Scientist: The site on our target, a DUF4258 domain-containing protein from Candidatus Daviesbacteria, mixes charged side chains with aromatic and aliphatic ones. How does a nanobody cover the greasy parts without burying a charge unpaired?

The target: MVIKYTKHVYDKLKLQEIIELKINLKTIAGILKNPNTVDESIEPHQSIGSLSRTLSLSVIWKREDGIIKVITFYPARKGRYESKILRRR

The starting nanobody: EVQLVESGGGLVQAGGSLRLFCAASGFTYSNSDSAWLRQAPGKRREWVALIFSNGSTYYADSVKDRFTISRDNAKNTVSLQMNSLKPEDTAIYFCAREHGLQGILWGQGTQVTVSS

Modelled complex:
């Protein structure tokens, strides 16, 4: 699996609130490799994985020339991204 | 206490233009991403355009070169300029903003209807 990241992703990883959540490139790659949920029916695609007992991480990505490109990511309390019902709100 | 309110929707002929606005109330977080999504009747919500905290943008292929997302930090607004509108652009358009660990904050939506 070849993964590339946008400049925005690198910039966001430097934010203090992201560092404090222990989110890094390994975290993002781990979720892409073994996600809890994947939605490829929408572009860009969404993969969701666990950060901790109370937090999840949504990773927004697309395929580009056979490579996975990570567009952005969003941590949140669990439940905010895992239910299709939340996406309709 | 952050709220998002969309405006600028309406009825327009195919080939026409509209500009949508999203006003946020409350304190502005400079590290937040913002987006426009849309939902047509009977379809799932889809991403239209994103603007990231560093100023970079992303567009769905279906709207690329026709739509432009922009942000005015002084007015705490995000806008979507929609040109060369097609009937398939008919949808409720929602603005969205990253809101810490609360997830994504959504507006109420504004209807855009493009007649042929």
């Amino acid at each position: 699996m070849v993964i590339k990241y946008t400049k925005h992703v690198y910039d966001k990883l430097k934010l203090q609130e992201i560092i404090e959540l222990k989110i890094n490139l390994k975290t993002i790659a781990g979720i892409l490799k073994n996600p809890n949920t994947v939605d490829e029916s929408i572009e860009p695609h969404q993969s969701i994985g666990s950060l901790s007992r109370t937090l999840s991480l949504s990773v927004i990505w697309k395929r580009e020339d056979g490579i996975i490109k990570v567009i952005t990511f969003y941590p949140a309390r669990k439940g905010r991204y895992e239910s299709k019902i939340l996406r309709r709100r | 206490e952050v709220q998002l309110v969309e405006s600028g929707g309406g009825l327009v002929q195919a080939g026409g233009s509209l500009r949508l606005f999203c006003a946020a109330s409350g304190f502005t977080y400079s590290n937040s991403d913002s987006a426009w999504l849309r939902q047509a009747p009977g379809k799932r919500r889809e991403w239209v355009a994103l603007i990231f905290s560093n100023g970079s943008t992303y567009y769905a292929d279906s709207v690329k070169d026709r739509f432009t997302i922009s942000r005015d930090n002084a007015k705490n607004t995000v806008s979507l300029q929609m040109n060369s509108l097609k009937p398939e652009d008919t949808a409720i358009y929602f603005c969205a903003r990253e809101h810490g660990l609360q997830g994504i904050l959504w507006g109420q939506g504004t209807q855009v209807t493009v007649s042929s």

Colleague: Every structure and outcome we discuss is computed, and none is measured. Numbering runs sequentially along each chain, without an antibody scheme. Swaps are always in the binder, and each trial is compared with the reference, the best design so far.

Scientist: What comes of Asp33 to Gly in CDR1, with Ile104 to Phe in CDR3?

Colleague: Predicted binding is about unchanged, so the starting design remains the reference. Asp33 forms a salt bridge with the target's Lys12 and hydrogen bonds to its His8, Thr72 and Tyr74. Glycine loses these, while Phe104 keeps isoleucine's packing on that tyrosine. The binder shifts and finds contacts elsewhere, which may compensate.

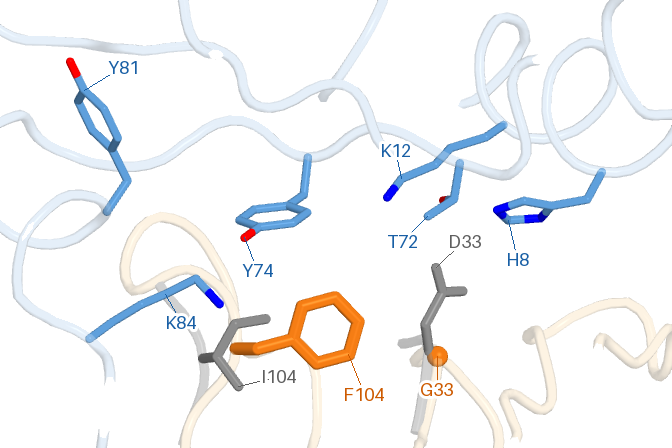
Asp33 to Gly and Ile104 to Phe near the target's His8, Lys12 and Tyr74, with old side chains gray, new ones orange and target residues blue. Throughout, dashed lines are the polar contacts of just the one model drawn; only those that persist from model to model count as bonds in the text.

Scientist: And Phe52 to Asn with Ser53 to Gln, both in CDR2?

Colleague: That is expected to be a weaker binder. Phe52 lies against the target's His8, Ile71 and Thr72, whereas asparagine keeps only the histidine, adding a hydrogen bond. Gln53 reaches the target's Leu15, but the binder's Asn54 loses its hydrogen bond to the target's Asp11. The gains apparently fall short of the losses.

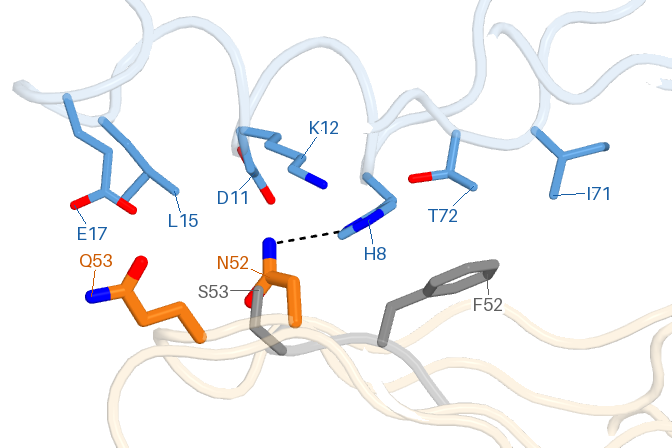
Phe52 to Asn and Ser53 to Gln beside the target's His8, Leu15, Ile71 and Thr72.

Scientist: How about Asp33 to Ala with Tyr58 to Ser, in CDR2?

Colleague: The pair is predicted to destabilize the complex. Alanine touches the target's His8 but cannot make aspartate's polar bonds. Serine gives up tyrosine's packing on the target's Pro44 and Ile71, and the pose moves. Either swap could be responsible.

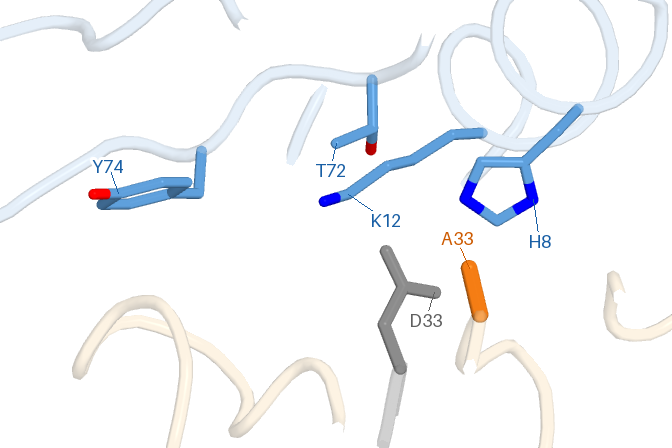
Asp33 to Ala among the target's His8, Lys12, Thr72 and Tyr74.

Scientist: Suppose Asp33 goes to Ser and Leu101, in CDR3, to Phe?

Colleague: We expect a weaker binder. Serine only grazes the target's His8. Leu101 rests on the target's Leu55, Pro75 and Ala76; the bulkier phenylalanine keeps the proline but otherwise meets Glu17 and Leu21. Its backbone hydrogen bond to the target's Arg77 survives.

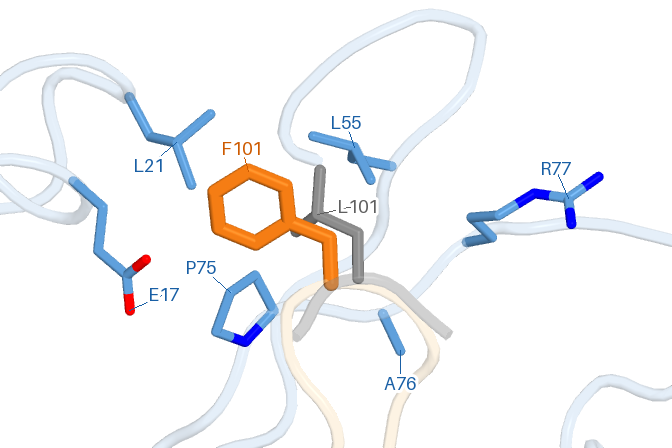
Leu101 to Phe near the target's Glu17, Leu21, Leu55 and Pro75.

Scientist: What about Asp33 to Leu with Leu101 to Glu?

Colleague: Predicted stability is much the same. In a shifted pose, Leu33 merely brushes the target's Thr72 and Tyr74, while Glu101 keeps the target's Leu55 and the backbone bond to Arg77. The contacts don't explain why losing so much costs so little.

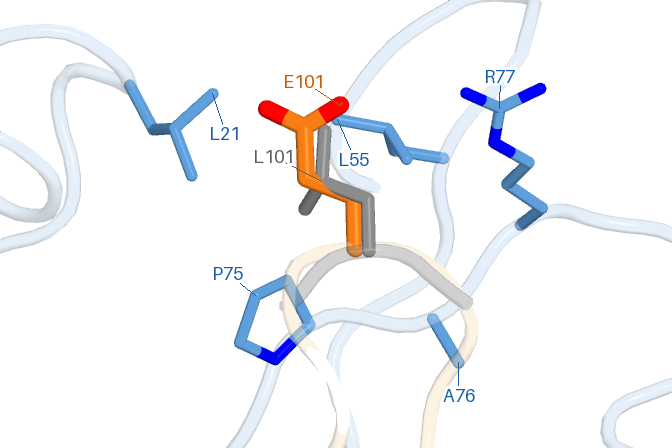
Leu101 to Glu near the target's Leu55, Pro75 and Arg77.

Scientist: And Phe52 to Arg, Asn54 to Gln and, in CDR3, Glu98 to Asp?

Colleague: Together they are predicted to destabilize the complex severely, and no reliable pose emerges. Arginine puts a charge where the ring packs. The other swaps change the reach of polar groups: in the reference, Asn54 bonds to the target's Asp11, and Glu98 pairs with its Lys12.

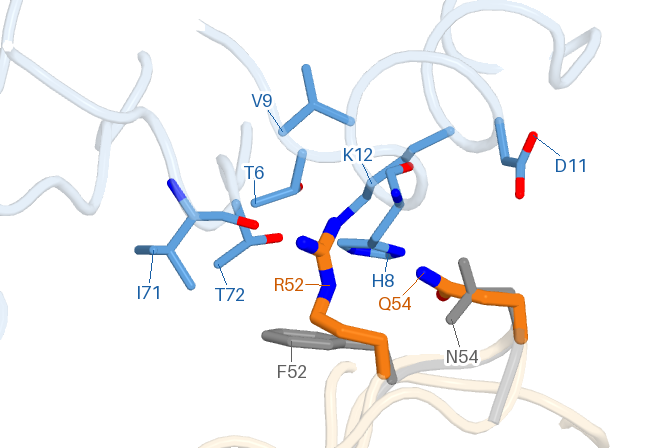
Phe52 to Arg and Asn54 to Gln, overlaid on the reference pose near the target's His8, Asp11 and Ile71.

Scientist: What happens with Ser53 to Asn and Tyr58 to Ser?

Colleague: The variant is expected to be a weaker binder. Position 53 just trades a glancing contact with the target's His8 for one with its Leu15. Ser58 again has no lasting contact, so the missing tyrosine ring is the likelier cause.

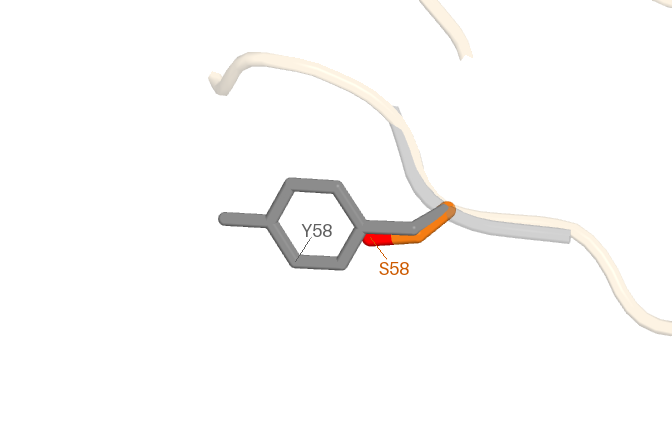
Tyr58 to Ser, with the old binder overlaid on the new pose and no target residue close enough to draw.

Scientist: Next, Phe52 to Arg with Ile104 to Ala?

Colleague: A much weaker binder is expected, with no dependable placement on the target. Alanine probably cannot reach the target's Tyr74 as isoleucine does, and arginine seems ill suited to the partly nonpolar surface around its Ile71.

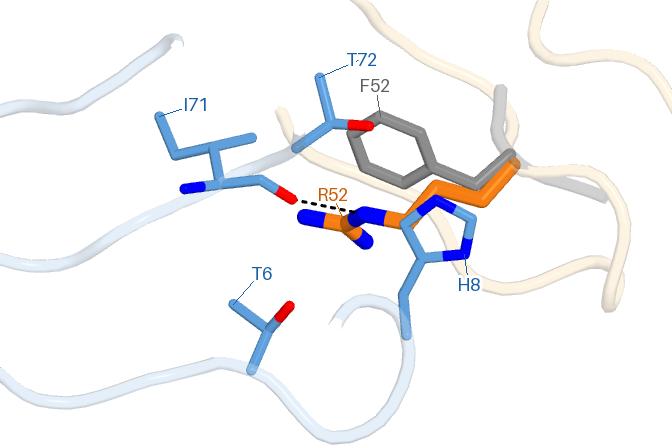
Phe52 to Arg near the target's His8, Ile71 and Thr72.

Scientist: What of Asn31 to Met in CDR1, Ser53 to Leu and Tyr58 to Ile?

Colleague: These are predicted to destabilize the complex. Met31 moves from the target's Leu15 to its Glu17, and Leu53 takes up contact with Leu15. Ile58 loses the target's Pro44 and scarcely reaches Ile71, suggesting that a hydrophobic side chain there also needs tyrosine's size or shape.

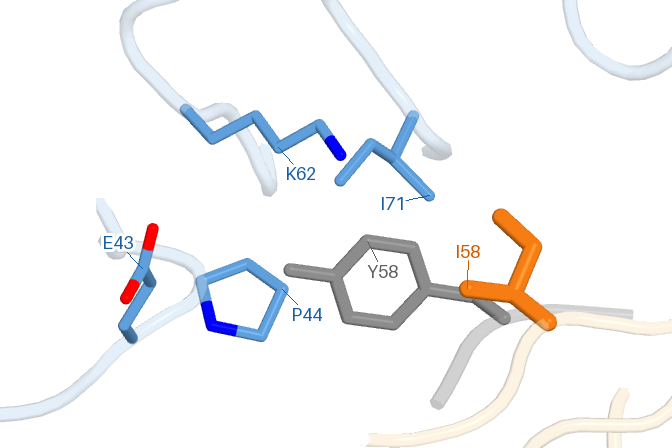
Tyr58 to Ile near the target's Pro44, Lys62 and Ile71.

Scientist: And Asn31 to Ser, Tyr58 to Ile and Ile104 to Thr?

Colleague: The prediction is a far weaker binder, whose pose is too uncertain to interpret. All three side chains shrink, which plausibly thins the packing on the target's Leu15, Pro44 and Tyr74 at once.

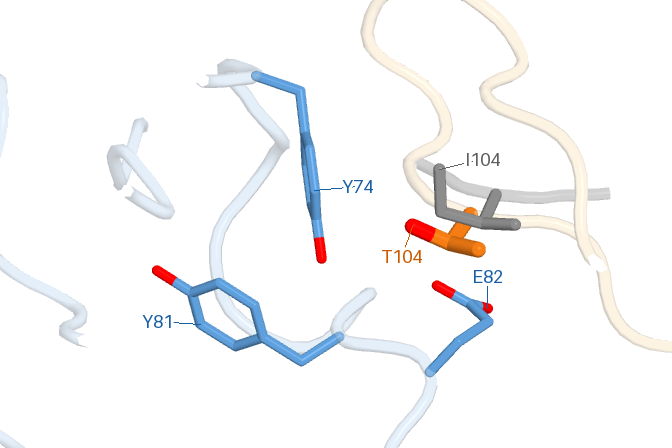
Ile104 to Thr near the target's Tyr74, Tyr81 and Glu82.

Scientist: How do Asn31 to Gln, Tyr58 to Glu and Gly103 to Glu, in CDR3, fare?

Colleague: They are predicted to destabilize the complex greatly, leaving no trustworthy pose. Glutamine lengthens the side chain by the target's Leu15. One carboxylate replaces a packed ring, and another enters where glycine skims the target's Ala76 and Tyr81. Either charge may be hard to accommodate.

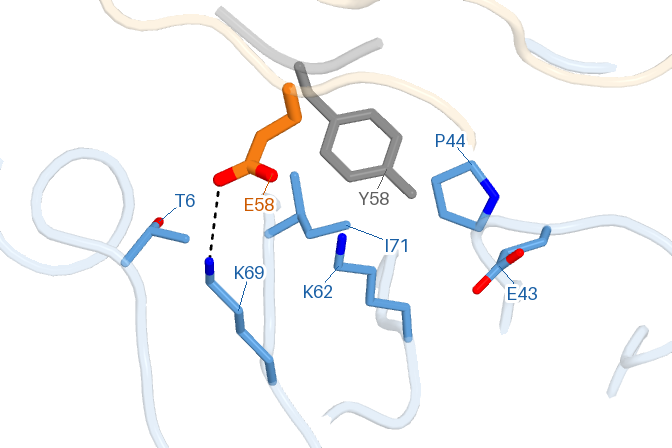
Tyr58 to Glu near the target's Glu43, Pro44, Lys62 and Ile71.

Scientist: What about Tyr58 to Pro, with Leu101 to Tyr and Gln102 to Pro in CDR3?

Colleague: This is expected to be a much weaker binder, and its position is unresolved. Beyond losing the ring at 58, it puts a rigid proline in place of a glutamine that lightly touches the target's Arg80. That could disturb the neighbouring backbone bond from position 101.

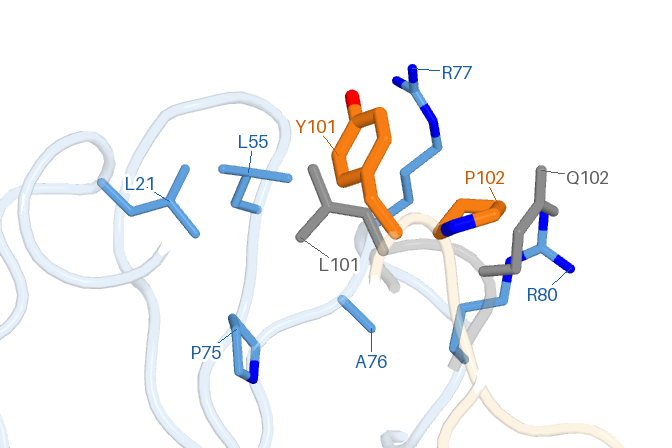
Leu101 to Tyr and Gln102 to Pro, overlaid on the reference pose near the target's Pro75, Arg77 and Arg80.

Scientist: And Asp33 to Trp, Phe52 to Val and Gly100 to Thr, in CDR3?

Colleague: Destabilization is predicted. Tryptophan packs against the target's Thr72 and Tyr74, but valine retains only His8 of phenylalanine's partners, and Thr100 loses glycine's light touch on the target's Pro75. The pose shifts, and Asn54's bond to the target's Asp11 goes, so tryptophan's own effect is unclear.

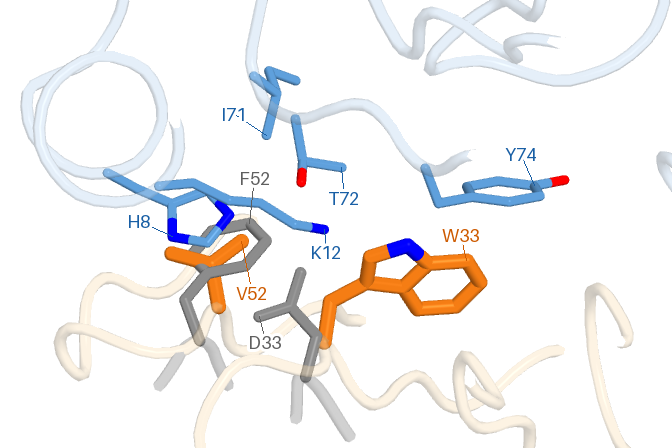
Asp33 to Trp and Phe52 to Val near the target's His8, Ile71, Thr72 and Tyr74.

Scientist: What does Asp33 to Leu do alongside Ile104 to Leu?

Colleague: That is expected to be a stronger binder, and it becomes the reference, with both swaps carried forward. Leu33 only grazes the target's Thr72, and Leu104 still lies on its Tyr74. The binder resettles, bringing its Trp106 against the target's Lys84. Perhaps aspartate's bonds hardly repay the cost of stripping water from its charge, but the contacts don't clearly explain the gain.

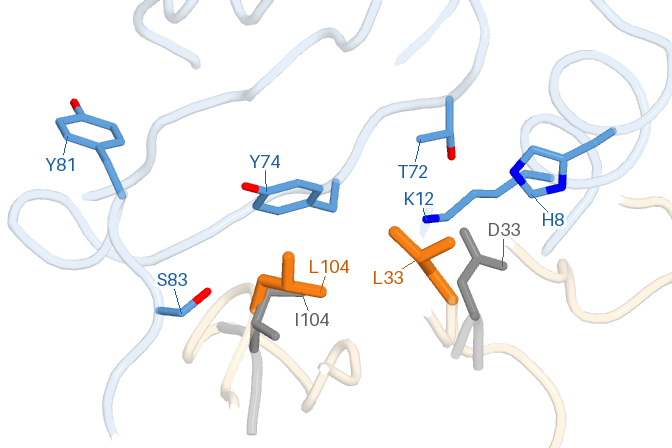
Asp33 to Leu and Ile104 to Leu near the target's Lys12, Thr72 and Tyr74.

Scientist: From there, Gly100 to Phe and Gln102 to Glu?

Colleague: Predicted stability hardly changes, so neither is kept. Phe100 reaches the target's Glu17 and Leu21, and Glu102 turns faint contacts into salt bridges with its Arg77, Arg80 and Arg88. Losses may offset this, including a hydrogen bond from the binder's Asn31 to the target's Glu17 and packing by the framework's Arg44 and Arg45.

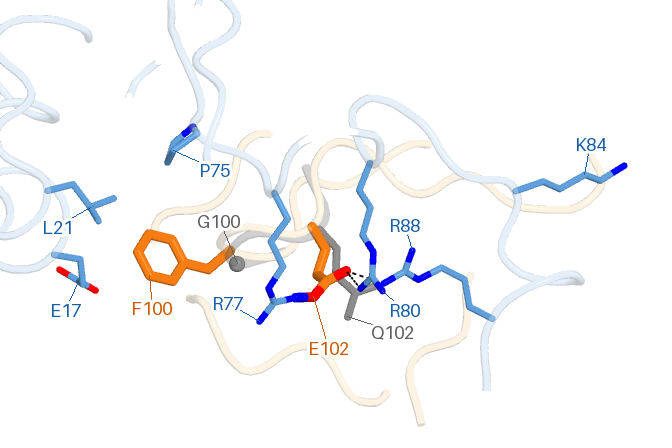
Gln102 to Glu and Gly100 to Phe near the target's Glu17, Leu21, Arg77, Arg80 and Arg88.

Scientist: And Leu101 to Ile with Leu105 to Met, also in CDR3?

Colleague: It is expected to bind about as well, and the reference stays. Ile101 exchanges the target's Pro75 for Leu21 and Arg77, retaining Leu55 and the backbone bond. Met105 lets go of the target's Leu86, while the binder's Arg44 gains a salt bridge with the target's Asp39. It looks like an even trade.

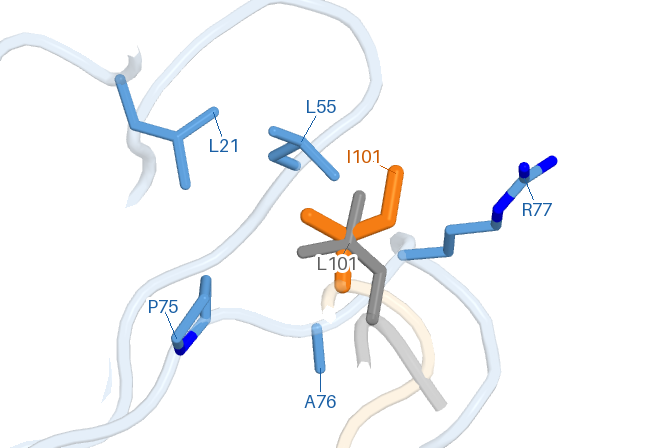
Leu101 to Ile near the target's Leu21, Leu55, Pro75 and Arg77.

Scientist: What about Leu50 to Ile, in CDR2, with Gly103 to Gln?

Colleague: A weaker binder is expected. Position 50 is only lightly engaged with the target's Ile71 either way. Gly103 skims the target's Tyr74, Pro75 and Ala76, whereas glutamine brushes Tyr74, Ile85 and Arg87. The pose moves and the binder's Asn31 loses its contacts, perhaps because the loop has little room for a side chain at 103.

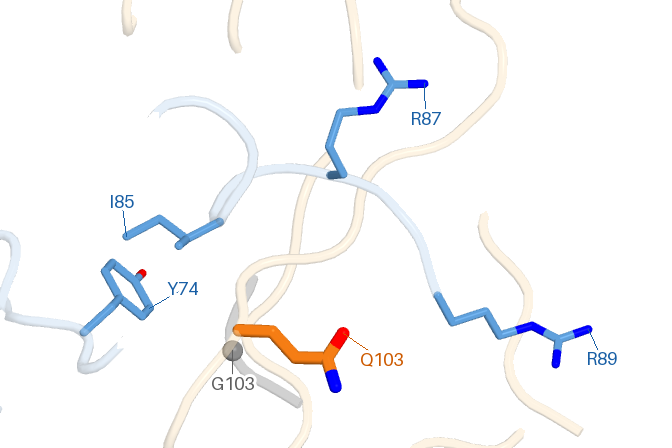
Gly103 to Gln near the target's Tyr74, Ile85 and Arg87, with the old binder overlaid on the new pose.

Scientist: How about Leu33 to Phe, Ser53 to Pro and Gln102 to Glu?

Colleague: They are predicted to stabilize the complex, and all three enter the new reference. Phenylalanine packs on the target's Thr72 and Tyr74, where leucine hardly reaches. Glu102 forms salt bridges with the target's Arg77 and Arg80, and Pro53 grazes its His8. Fuller packing and matched charge are plausible reasons, but no swap is isolated, and Glu102 brings no net gain when paired with Phe100.

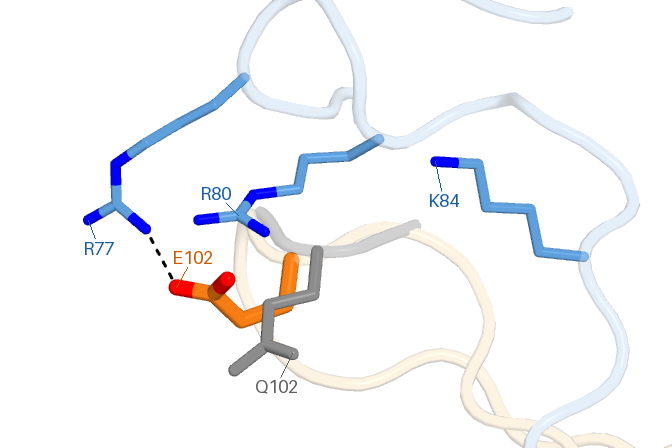
Gln102 to Glu beside the target's Arg77, Arg80 and Lys84.

Scientist: And Tyr58 to Leu with Gly103 to Asp?

Colleague: That is expected to be a far weaker binder, with no credible pose, so the reference stands. Here Tyr58 packs on the target's Pro44, Lys62 and Ile71 and hydrogen bonds to the lysine, which leucine's side chain cannot do. Aspartate may also crowd the target's Tyr74 to Ala76 stretch.

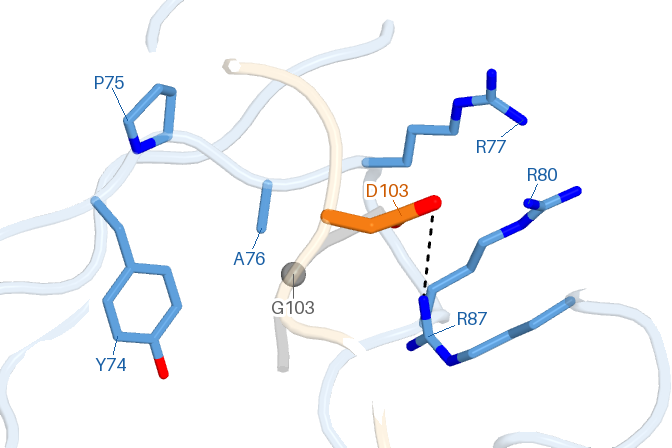
Gly103 to Asp near the target's Tyr74, Pro75, Ala76 and Arg80.

Scientist: Which design comes out best overall?

Colleague: The one carrying Phe33, Pro53, Glu102 and Leu104. It is expected to be a much stronger binder than the start, and its interface is predicted with confidence.

Its sequence: EVQLVESGGGLVQAGGSLRLFCAASGFTYSNSFSAWLRQAPGKRREWVALIFPNGSTYYADSVKDRFTISRDNAKNTVSLQMNSLKPEDTAIYFCAREHGLEGLLWGQGTQVTVSS

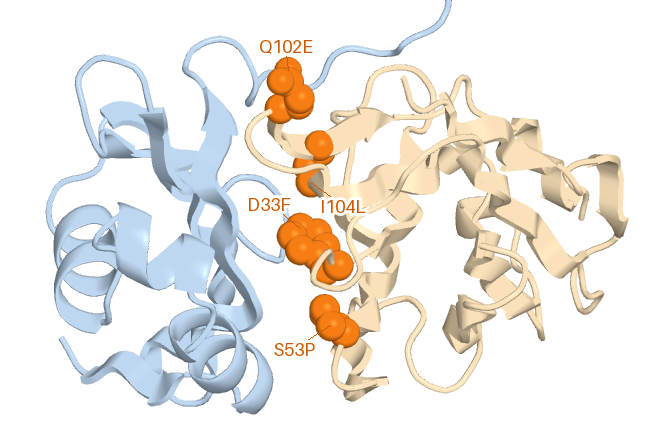
The whole final complex, with the target pale blue, the binder pale orange and side chains that differ from the start as orange spheres.

Scientist: So what does this target want from a binder?

Colleague: The predictions favor nonpolar packing along the strand from the target's Ile71 to Tyr74, supplied by the binder's Phe33, Phe52, Tyr58 and Leu104. Around it they favor matched polar partners: the binder's Glu98 with the target's Lys12, Glu102 with Arg77 and Arg80, Asn54 with Asp11, and the framework's Arg44 with Asp39. The binder's Trp47 covers the target's Pro44 and Ile60, while Arg45 and Phe94 meet its Ile85. Position 101 tolerates some variety, with leucine, isoleucine and glutamate all keeping the backbone bond to the target's Arg77.

They disfavor replacing the binder's rings at 52 and 58, adding a side chain at Gly103, or shrinking position 104. Every such variant is predicted to bind more weakly, though each carries other swaps too.